User: The target is a type II toxin-antitoxin system toxin of the RelE/ParE family, from the Bacteroidota/Chlorobiota group.

Target sequence: MATIYWSDLAKKDYWNNIDYLLEEWTVVEASNFIERVDEYLNIISKKPKTFLNTKYKNVHAVPVIPQITLFYRIIDKKNIELVRFWNNAKNPNSFHF

Starting minibinder: SREELRRELSELLRRLARQFARMPGSDSRFRFPRRRFERLVSLAKEANPDVDTDEFRREFDERPESKPSGSDDSFEFPPEVLAVLLDRIASAL

The predicted pose of the binder on its target:
């Protein structure tokens, strides 16, 4: 079972996305995002390769909800880093790979 | 409805507190600006008008982690401290 570390950017993104969902959506949608993240982190810690391999620096991607995608990197068998939670609705053209 | 908001907000806060309580490393810190705190308190008051929001503000302001910011009213809390704060708000609903 791998340990999950949060990058500074992922920490910032996580909370900014909760703010976005509270402001532009609903309390229920924000609550669902939090629960979906928890569920996916449990899967990733057990089976890190489950989700899409972006083919860039061992980064994988999973849409935790339709508008927000989690990017994470497999460091090694025991260590995973959350890279960011990308919100497609806010800045679709600013993310380059 | 108010009753739905109370349940939904309580669940959100408890889920979020659980996530912060499970984060590794006590040297990890989250920025928590006052505007974010005030949003949560405002939602709590809307959900339950009997909530003592001044008590939450005092607890927030009295925390040693609360620092005066110059142009940036942001504070950095360990995730375990945020978990406790969020759980306390949830319990008041």
């Amino acid at each position: 079972m791998a340990t999950i570390y949060w990058s500074d950017l992922a920490k910032k993104d996580y909370w900014n996305n909760i703010d976005y969902l509270l402001e532009e959506w609903t309390v229920v949608e924000a609550s669902n995002f939090i629960e979906r993240v928890d569920e996916y982190l449990n899967i990733i810690s057990k089976k890190p390769k489950t989700f899409l391999n972006t083919k860039y620096k061992n980064v994988h991607a999973v849409p935790v909800i339709p508008q927000i995608t989690l990017f994470y990197r497999i460091i090694d068998k025991k260590n995973i880093e959350l890279v960011r939670f990308w919100n497609n609705a806010k800045n679709p053209n600013s993310f380059h790979f | 409805s108010r009753e739905e908001l109370r349940r939904e907000l309580s669940e959100l806060l408890r889920r979020l507190a659980r996530q912060f309580a499970r984060m590794p490393g006590s040297d990890s810190r989250f920025r928590f600006p006052r505007r974010r705190f005030e949003r949560l308190v405002s939602l709590a008051k809307e959900a339950n008008p009997d909530v003592d929001t001044d008590e939450f503000r005092r607890e927030f302001d009295e925390r040693p982690e609360s620092k005066p910011s110059g142009s940036d009213d942001s504070f950095e809390f360990p995730p375990e401290v945020l978990a406790v704060l969020l759980d306390r708000i949830a319990s008041a609903l």

How does the starting design sit?

Advisor: All structures and outcomes here are computed predictions, and none has been checked by experiment. The binder's first helix lays Glu8, Leu12, Leu16, Gln19 and Phe20 along a largely hydrophobic target surface that includes Val27, Ile34, Tyr14 and Trp15. Its Arg15 and Arg22 pair with the target's Glu35 and Asp38. A short binder strand carries Phe30 and Phe32, and the second helix offers Arg35, Arg36 and Arg39 to the target's Asp19 and Glu23. This design is the reference until a mutant improves on it.

User: What does Glu8→Phe in the binder do?

Advisor: The mutant is expected to be a much weaker binder. Glu8 rests against the target's Val27 and Val28, but with phenylalanine there is no reliable bound arrangement. A rigid ring may be too bulky here, even beside hydrophobic partners.

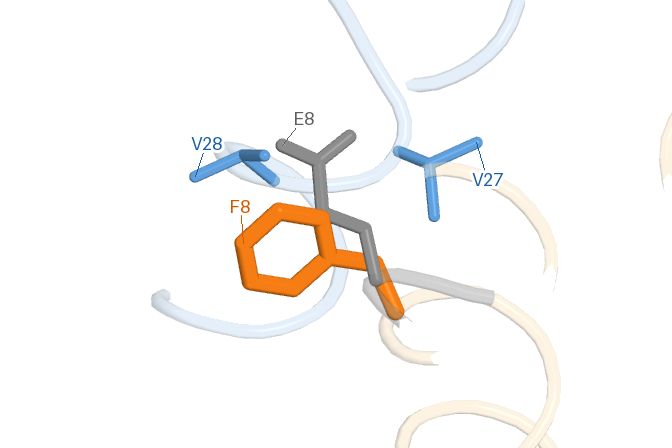
Glu8→Phe near the target's Val27 and Val28, with the old side chain gray, the new one orange and target residues blue. Here and below, any dashes link polar atoms that lie close in one sampled model; the discussion ignores those that don't recur across predictions.

User: And Phe32→Leu?

Advisor: Predicted binding is about the same. Leucine lies against the target's Trp15 as phenylalanine does, suggesting that this contact needs no aromatic ring. The binder's Arg22 loses its hydrogen bond to the target's Asn42 at no evident cost. The reference keeps Phe32.

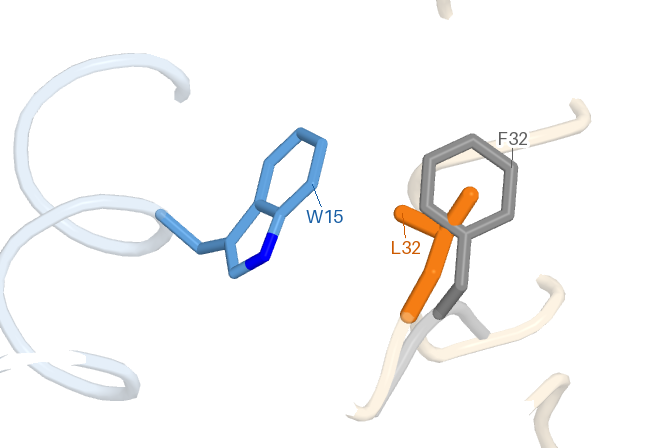
Phe32→Leu beside the target's Trp15.

User: What about Arg15→Met?

Advisor: Expect a much weaker binder. Arg15 hydrogen-bonds to the target's Ser31, packs against Ile34 and Glu35, and forms a salt bridge with Glu35. Methionine touches only Ser31, and the binder's Gln19 also leaves the target's Trp6 and Tyr14. The cost may reflect this wider loosening, so it cannot be pinned on charge alone.

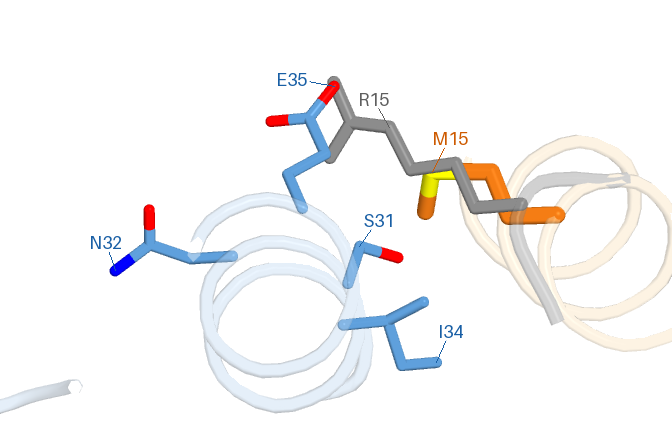
Arg15→Met with the target's Ser31, Asn32, Ile34 and Glu35.

User: How does Leu9→Ile fare?

Advisor: It is expected to be a weaker binder. Leu9 in the first helix only grazes the target's Val27, while isoleucine packs against it, so the contacts do not explain the decline. Isoleucine branches close to the backbone and may suit the helix less well.

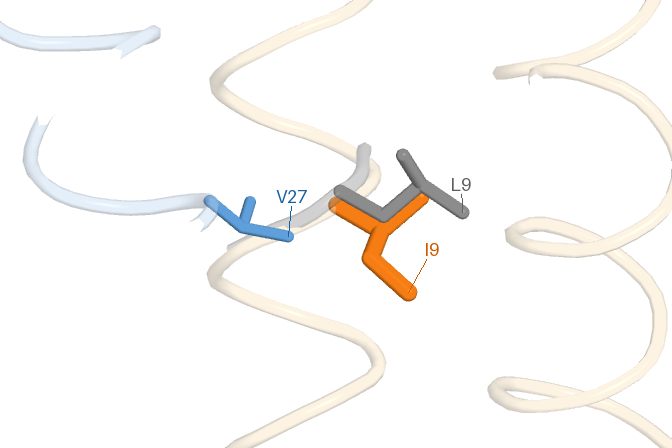
Leu9→Ile beside the target's Val27.

User: What happens with Arg29→Tyr/Leu40→Asn?

Advisor: A weaker binder is predicted. Arg29, in a loop, brushes the target's Lys11, whereas tyrosine makes no lasting contact. Position 40 in the second helix skims the target's Leu22 either way, and the binder's Pro24 gains contact with the target's Tyr5. These small shifts neither explain the result nor single out a replacement.

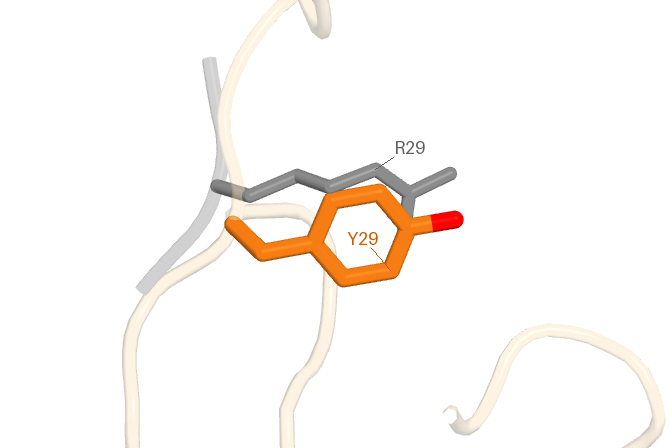
Arg29→Tyr, with no target residue near enough to be drawn.

User: And Leu16→Phe?

Advisor: This mutant should be a much weaker binder. Leu16 nestles among the target's Tyr14, Trp15, Ile18 and Ile34, and phenylalanine leaves the complex without a dependable placement. The pocket probably fits leucine too closely to accept a larger ring.

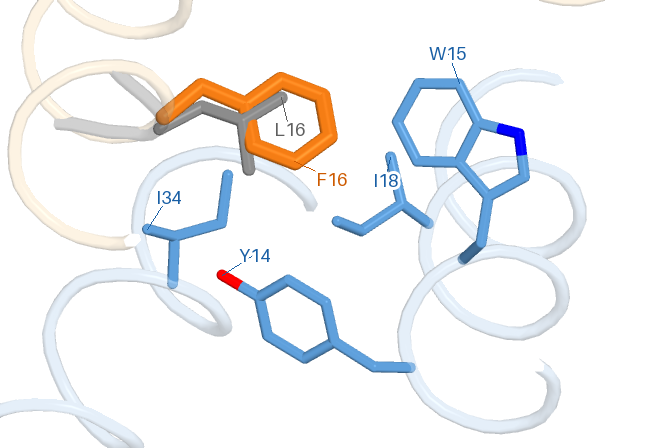
Leu16→Phe among the target's Tyr14, Trp15, Ile18 and Ile34.

User: What of Leu12→Ala/Arg15→Tyr?

Advisor: The pair is expected to give a much weaker binder, with no trustworthy docking. In the reference, Leu12 covers the target's Val27, Ala30, Ser31 and Ile34, and Arg15 adds polar bonds next door. Alanine offers less hydrophobic surface and tyrosine cannot form a salt bridge, so either could contribute.

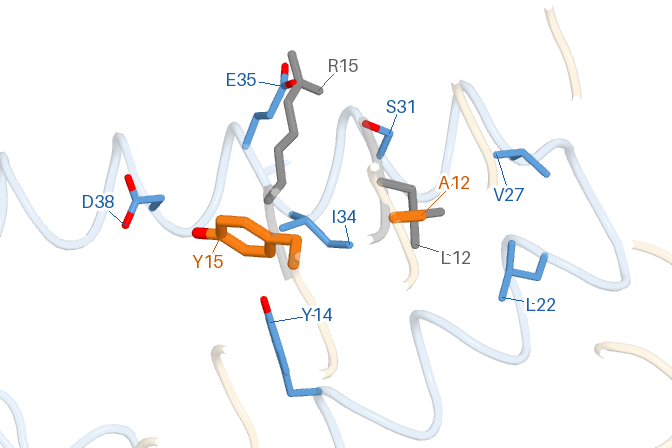
Leu12→Ala/Arg15→Tyr with target residues including Val27, Ser31, Ile34 and Glu35.

User: How about Phe30→Asn/Leu86→Ile?

Advisor: No real change in binding is expected. Asparagine gives up Phe30's packing against the target's Lys11, and position 86 in the fourth helix stays off the interface. Elsewhere, losses and gains may offset each other: the binder's Leu12 leaves the target's Ile34, for example, while its Arg35 gains a salt bridge to the target's Glu23. Neither replacement is kept.

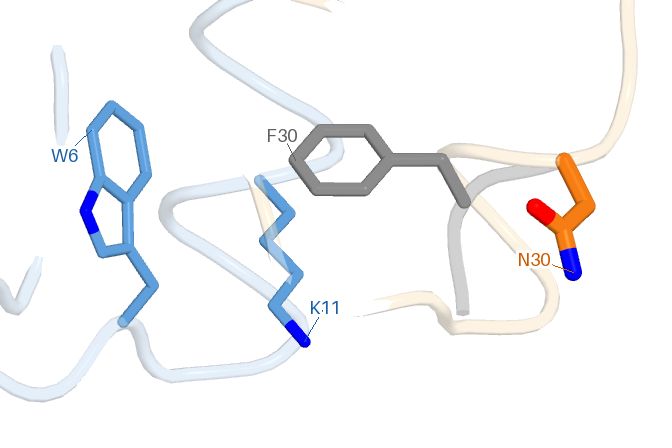
Phe30→Asn near the target's Trp6 and Lys11.

User: And Leu16→Pro/Phe32→His?

Advisor: The prediction is a much weaker binder with no settled position on the target. Leu16's pocket and Phe32's contact with the target's Trp15 are both at stake. Proline tends to break helices, making it the likelier cause, but the more polar histidine is not tested alone.

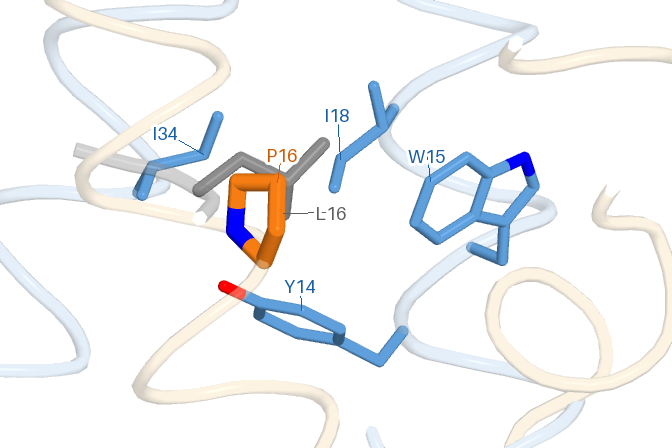
Leu16→Pro, laid onto the reference's pose, with the target's Tyr14, Trp15, Ile18 and Ile34.

User: What does Arg22→Ser/Asp72→Pro do?

Advisor: It is expected to make a weaker binder. Serine loses Arg22's salt bridge to the target's Asp38 and its hydrogen bond to Asn42. Loop position 72 has no stable target contact before or after. The missing charge pair is a plausible cause, though proline could affect the fold.

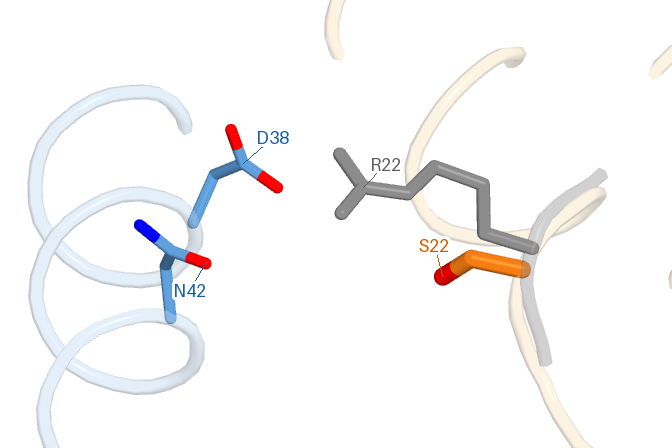
Arg22→Ser near the target's Asp38 and Asn42.

User: What about Gln19→Arg/Ser66→Arg?

Advisor: This mutant is expected to be a stronger binder and becomes the reference. Arg19 keeps glutamine's packing against the target's Trp6 and Tyr14 and also reaches Asp38, forming a salt bridge. The binder's Arg22 loses its bond to the target's Asn42, and loop position 66 remains off the interface. The new charge pair is the likely explanation, although the replacements are not tested separately.

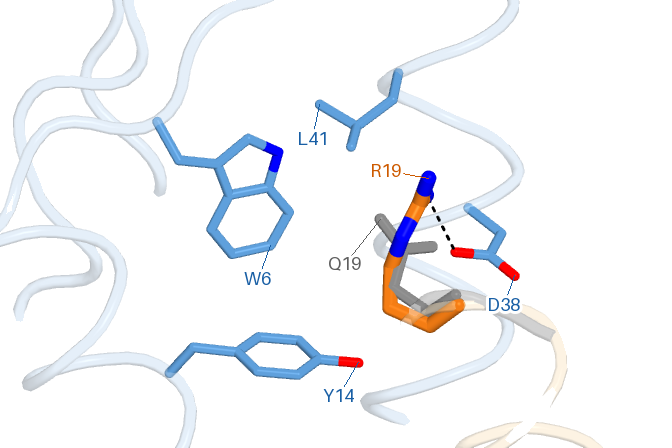
Gln19→Arg with the target's Trp6, Tyr14, Asp38 and Leu41.

User: And Glu11→Trp/Arg39→Tyr?

Advisor: Against the new reference, a much weaker binder is expected. Tyr39 still packs against the target's Leu22 and hydrogen-bonds to its backbone, but lacks Arg39's salt bridges to Asp19 and Glu23. Where Glu11 only grazes the target's Ser31, tryptophan presses on Ser31 and Glu35, and the binder's Arg15 loses its hydrogen bonds to Ser31 while pairing with Asp38. Lost charge pairing and crowding could both matter.

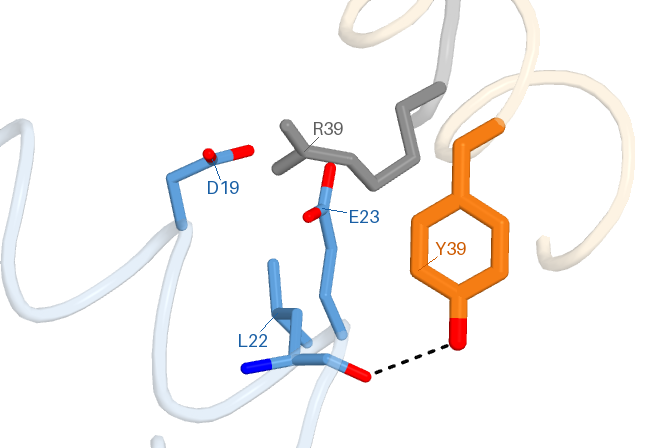
Arg39→Tyr with the target's Asp19, Leu22 and Glu23.

User: How does Arg19→Glu/Arg39→Tyr compare?

Advisor: It too is predicted to be a much weaker binder, and its placement is uncertain. Glutamate puts a negative charge where Arg19 pairs with the target's Asp38, while tyrosine removes the charge facing the target's Asp19 and Glu23. Both plausibly suit this acidic surface poorly, but their shares are unknown.

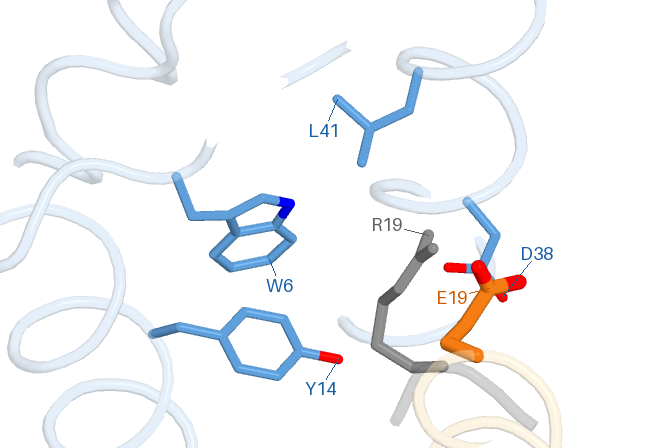
Arg19→Glu, laid onto the reference's pose, with the target's Trp6, Tyr14, Asp38 and Leu41.

User: And Arg35→Lys?

Advisor: Binding is expected to stay much as it is. Although Arg35 pairs with the target's Asp19 in the starting design, it has no persistent contact in the present reference. Lysine has none either and preserves the charge. Arg35 stays.

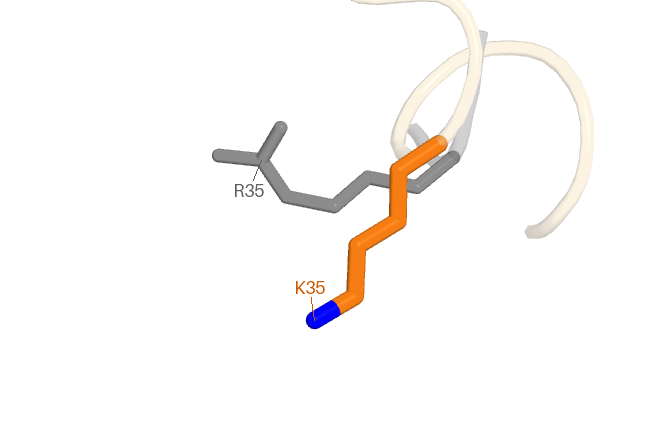
Arg35→Lys, with no target residue within drawing range.

User: What happens with Phe20→Tyr?

Advisor: The result is expected to be a weaker binder. Both rings lie against the target's Trp15, but the neighbors shift. The binder's Leu12, Leu16 and Arg19 lose contact with the target's Ile34, Tyr14 and Trp6, respectively, while its Arg19 and Met23 move onto Trp15. The added hydroxyl may nudge the helix out of its preferred seating.

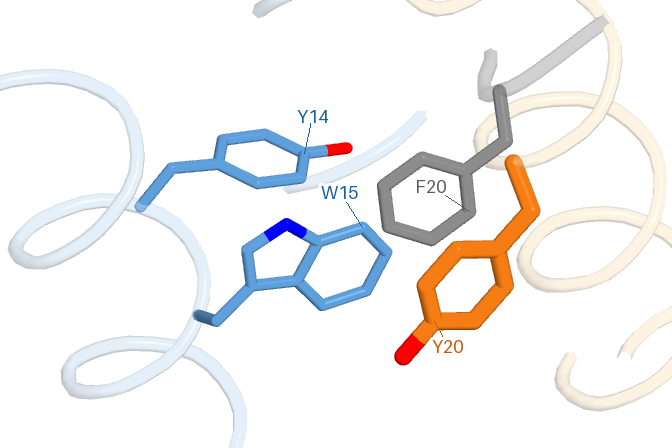
Phe20→Tyr beside the target's Tyr14 and Trp15.

User: What about Arg36→Thr?

Advisor: A stronger binder is expected, and this mutant becomes the reference. Threonine keeps contact with the target's Trp15 and trades the salt bridge to Asp19 for packing and a hydrogen bond. The binder's Arg29 gains a backbone hydrogen bond to the target's Lys11, and its Phe30 and Arg31 pack against the target's Tyr14 and Lys12. In exchange, the binder's Ser28 releases Lys11, and its Arg19 leaves Trp6 and Tyr14. The shorter side chain may let the strand settle closer.

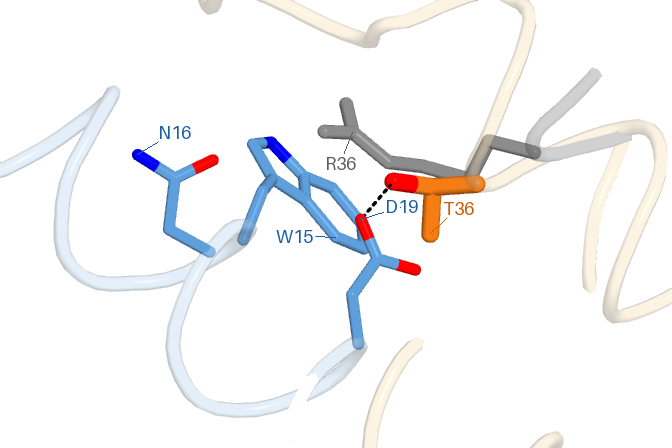
Arg36→Thr with the target's Trp15, Asn16 and Asp19.

User: And Arg15→Leu?

Advisor: Predicted binding is essentially unchanged, so Arg15 stays. Leucine packs against the target's Ser31 and Glu35 without arginine's hydrogen bonds or salt bridge, and the binder's Glu11 ends up near the like-charged Glu35. Those polar bonds therefore seem dispensable in this reference. Methionine's poor showing could reflect its different shape or the different reference, and the contacts do not settle which.

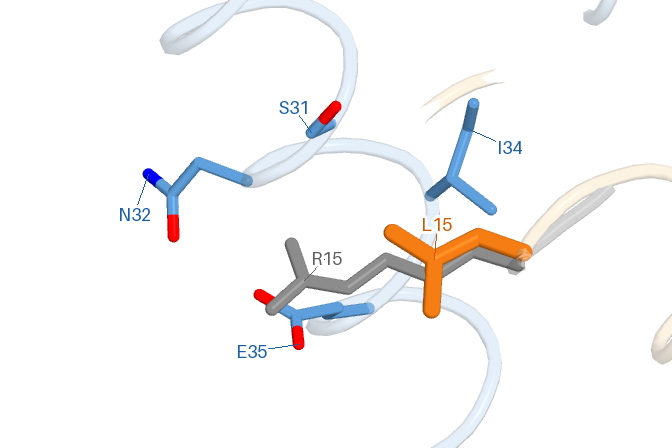
Arg15→Leu with the target's Ser31, Asn32, Ile34 and Glu35.

User: What does Leu12→Asn/Arg19→Phe do?

Advisor: Expect a much weaker binder, with no credible bound arrangement. Asparagine brings a polar group to Leu12's largely hydrophobic patch around the target's Val27, Ala30 and Ile34. Phenylalanine cannot reproduce Arg19's salt bridge to the target's Asp38. Either loss could be responsible.

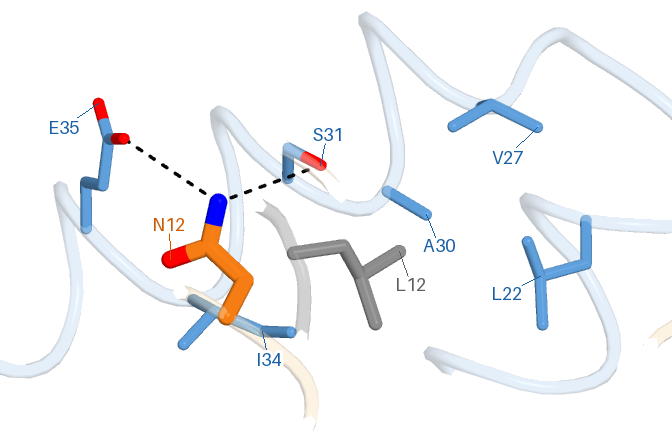
Leu12→Asn with target residues including Val27, Ala30, Ser31 and Ile34.

User: Which design comes out best overall?

Advisor: The one carrying Gln19→Arg/Arg36→Thr/Ser66→Arg. It is expected to be a much stronger binder than the starting design, and its interface is predicted with confidence.

Final sequence: SREELRRELSELLRRLARRFARMPGSDSRFRFPRRTFERLVSLAKEANPDVDTDEFRREFDERPERKPSGSDDSFEFPPEVLAVLLDRIASAL

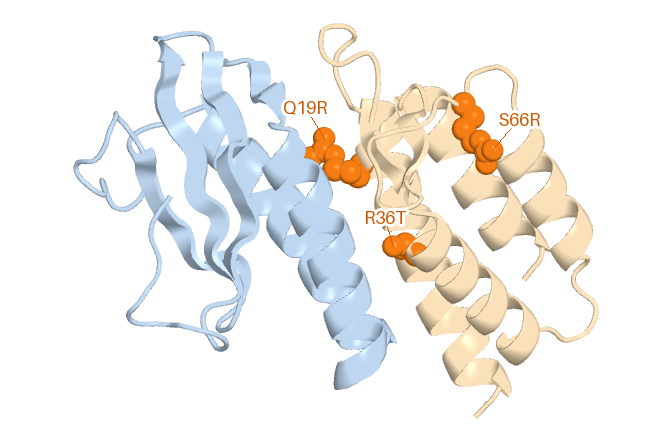
The final complex, with the target pale blue, the binder pale orange and the side chains that differ from the start as orange spheres.

User: What does this target want from a binder?

Advisor: The predictions favor a helix with closely fitting hydrophobic side chains: Leu16 against the target's Tyr14, Trp15 and Ile34, Phe20 against Trp15, and probably Leu12 against Val27, Ala30 and Ile34. Around them, they favor binder arginines at 19 and 22 facing the target's Asp38, and at 39 facing Asp19 and Glu23, though that evidence comes from paired replacements. At binder position 36, small, polar threonine is preferred to arginine, and comes with a more closely engaged strand.

Binder position 15 accepts arginine or leucine in the final design, while earlier references tolerate leucine at 32 and lysine at 35. The predictions argue against phenylalanine at 8 or 16, tyrosine at 20, isoleucine at 9 and methionine at 15. Less directly, they discourage proline in the first helix, small or polar side chains at 12, and removing or reversing the positive charges at 19, 22 and 39.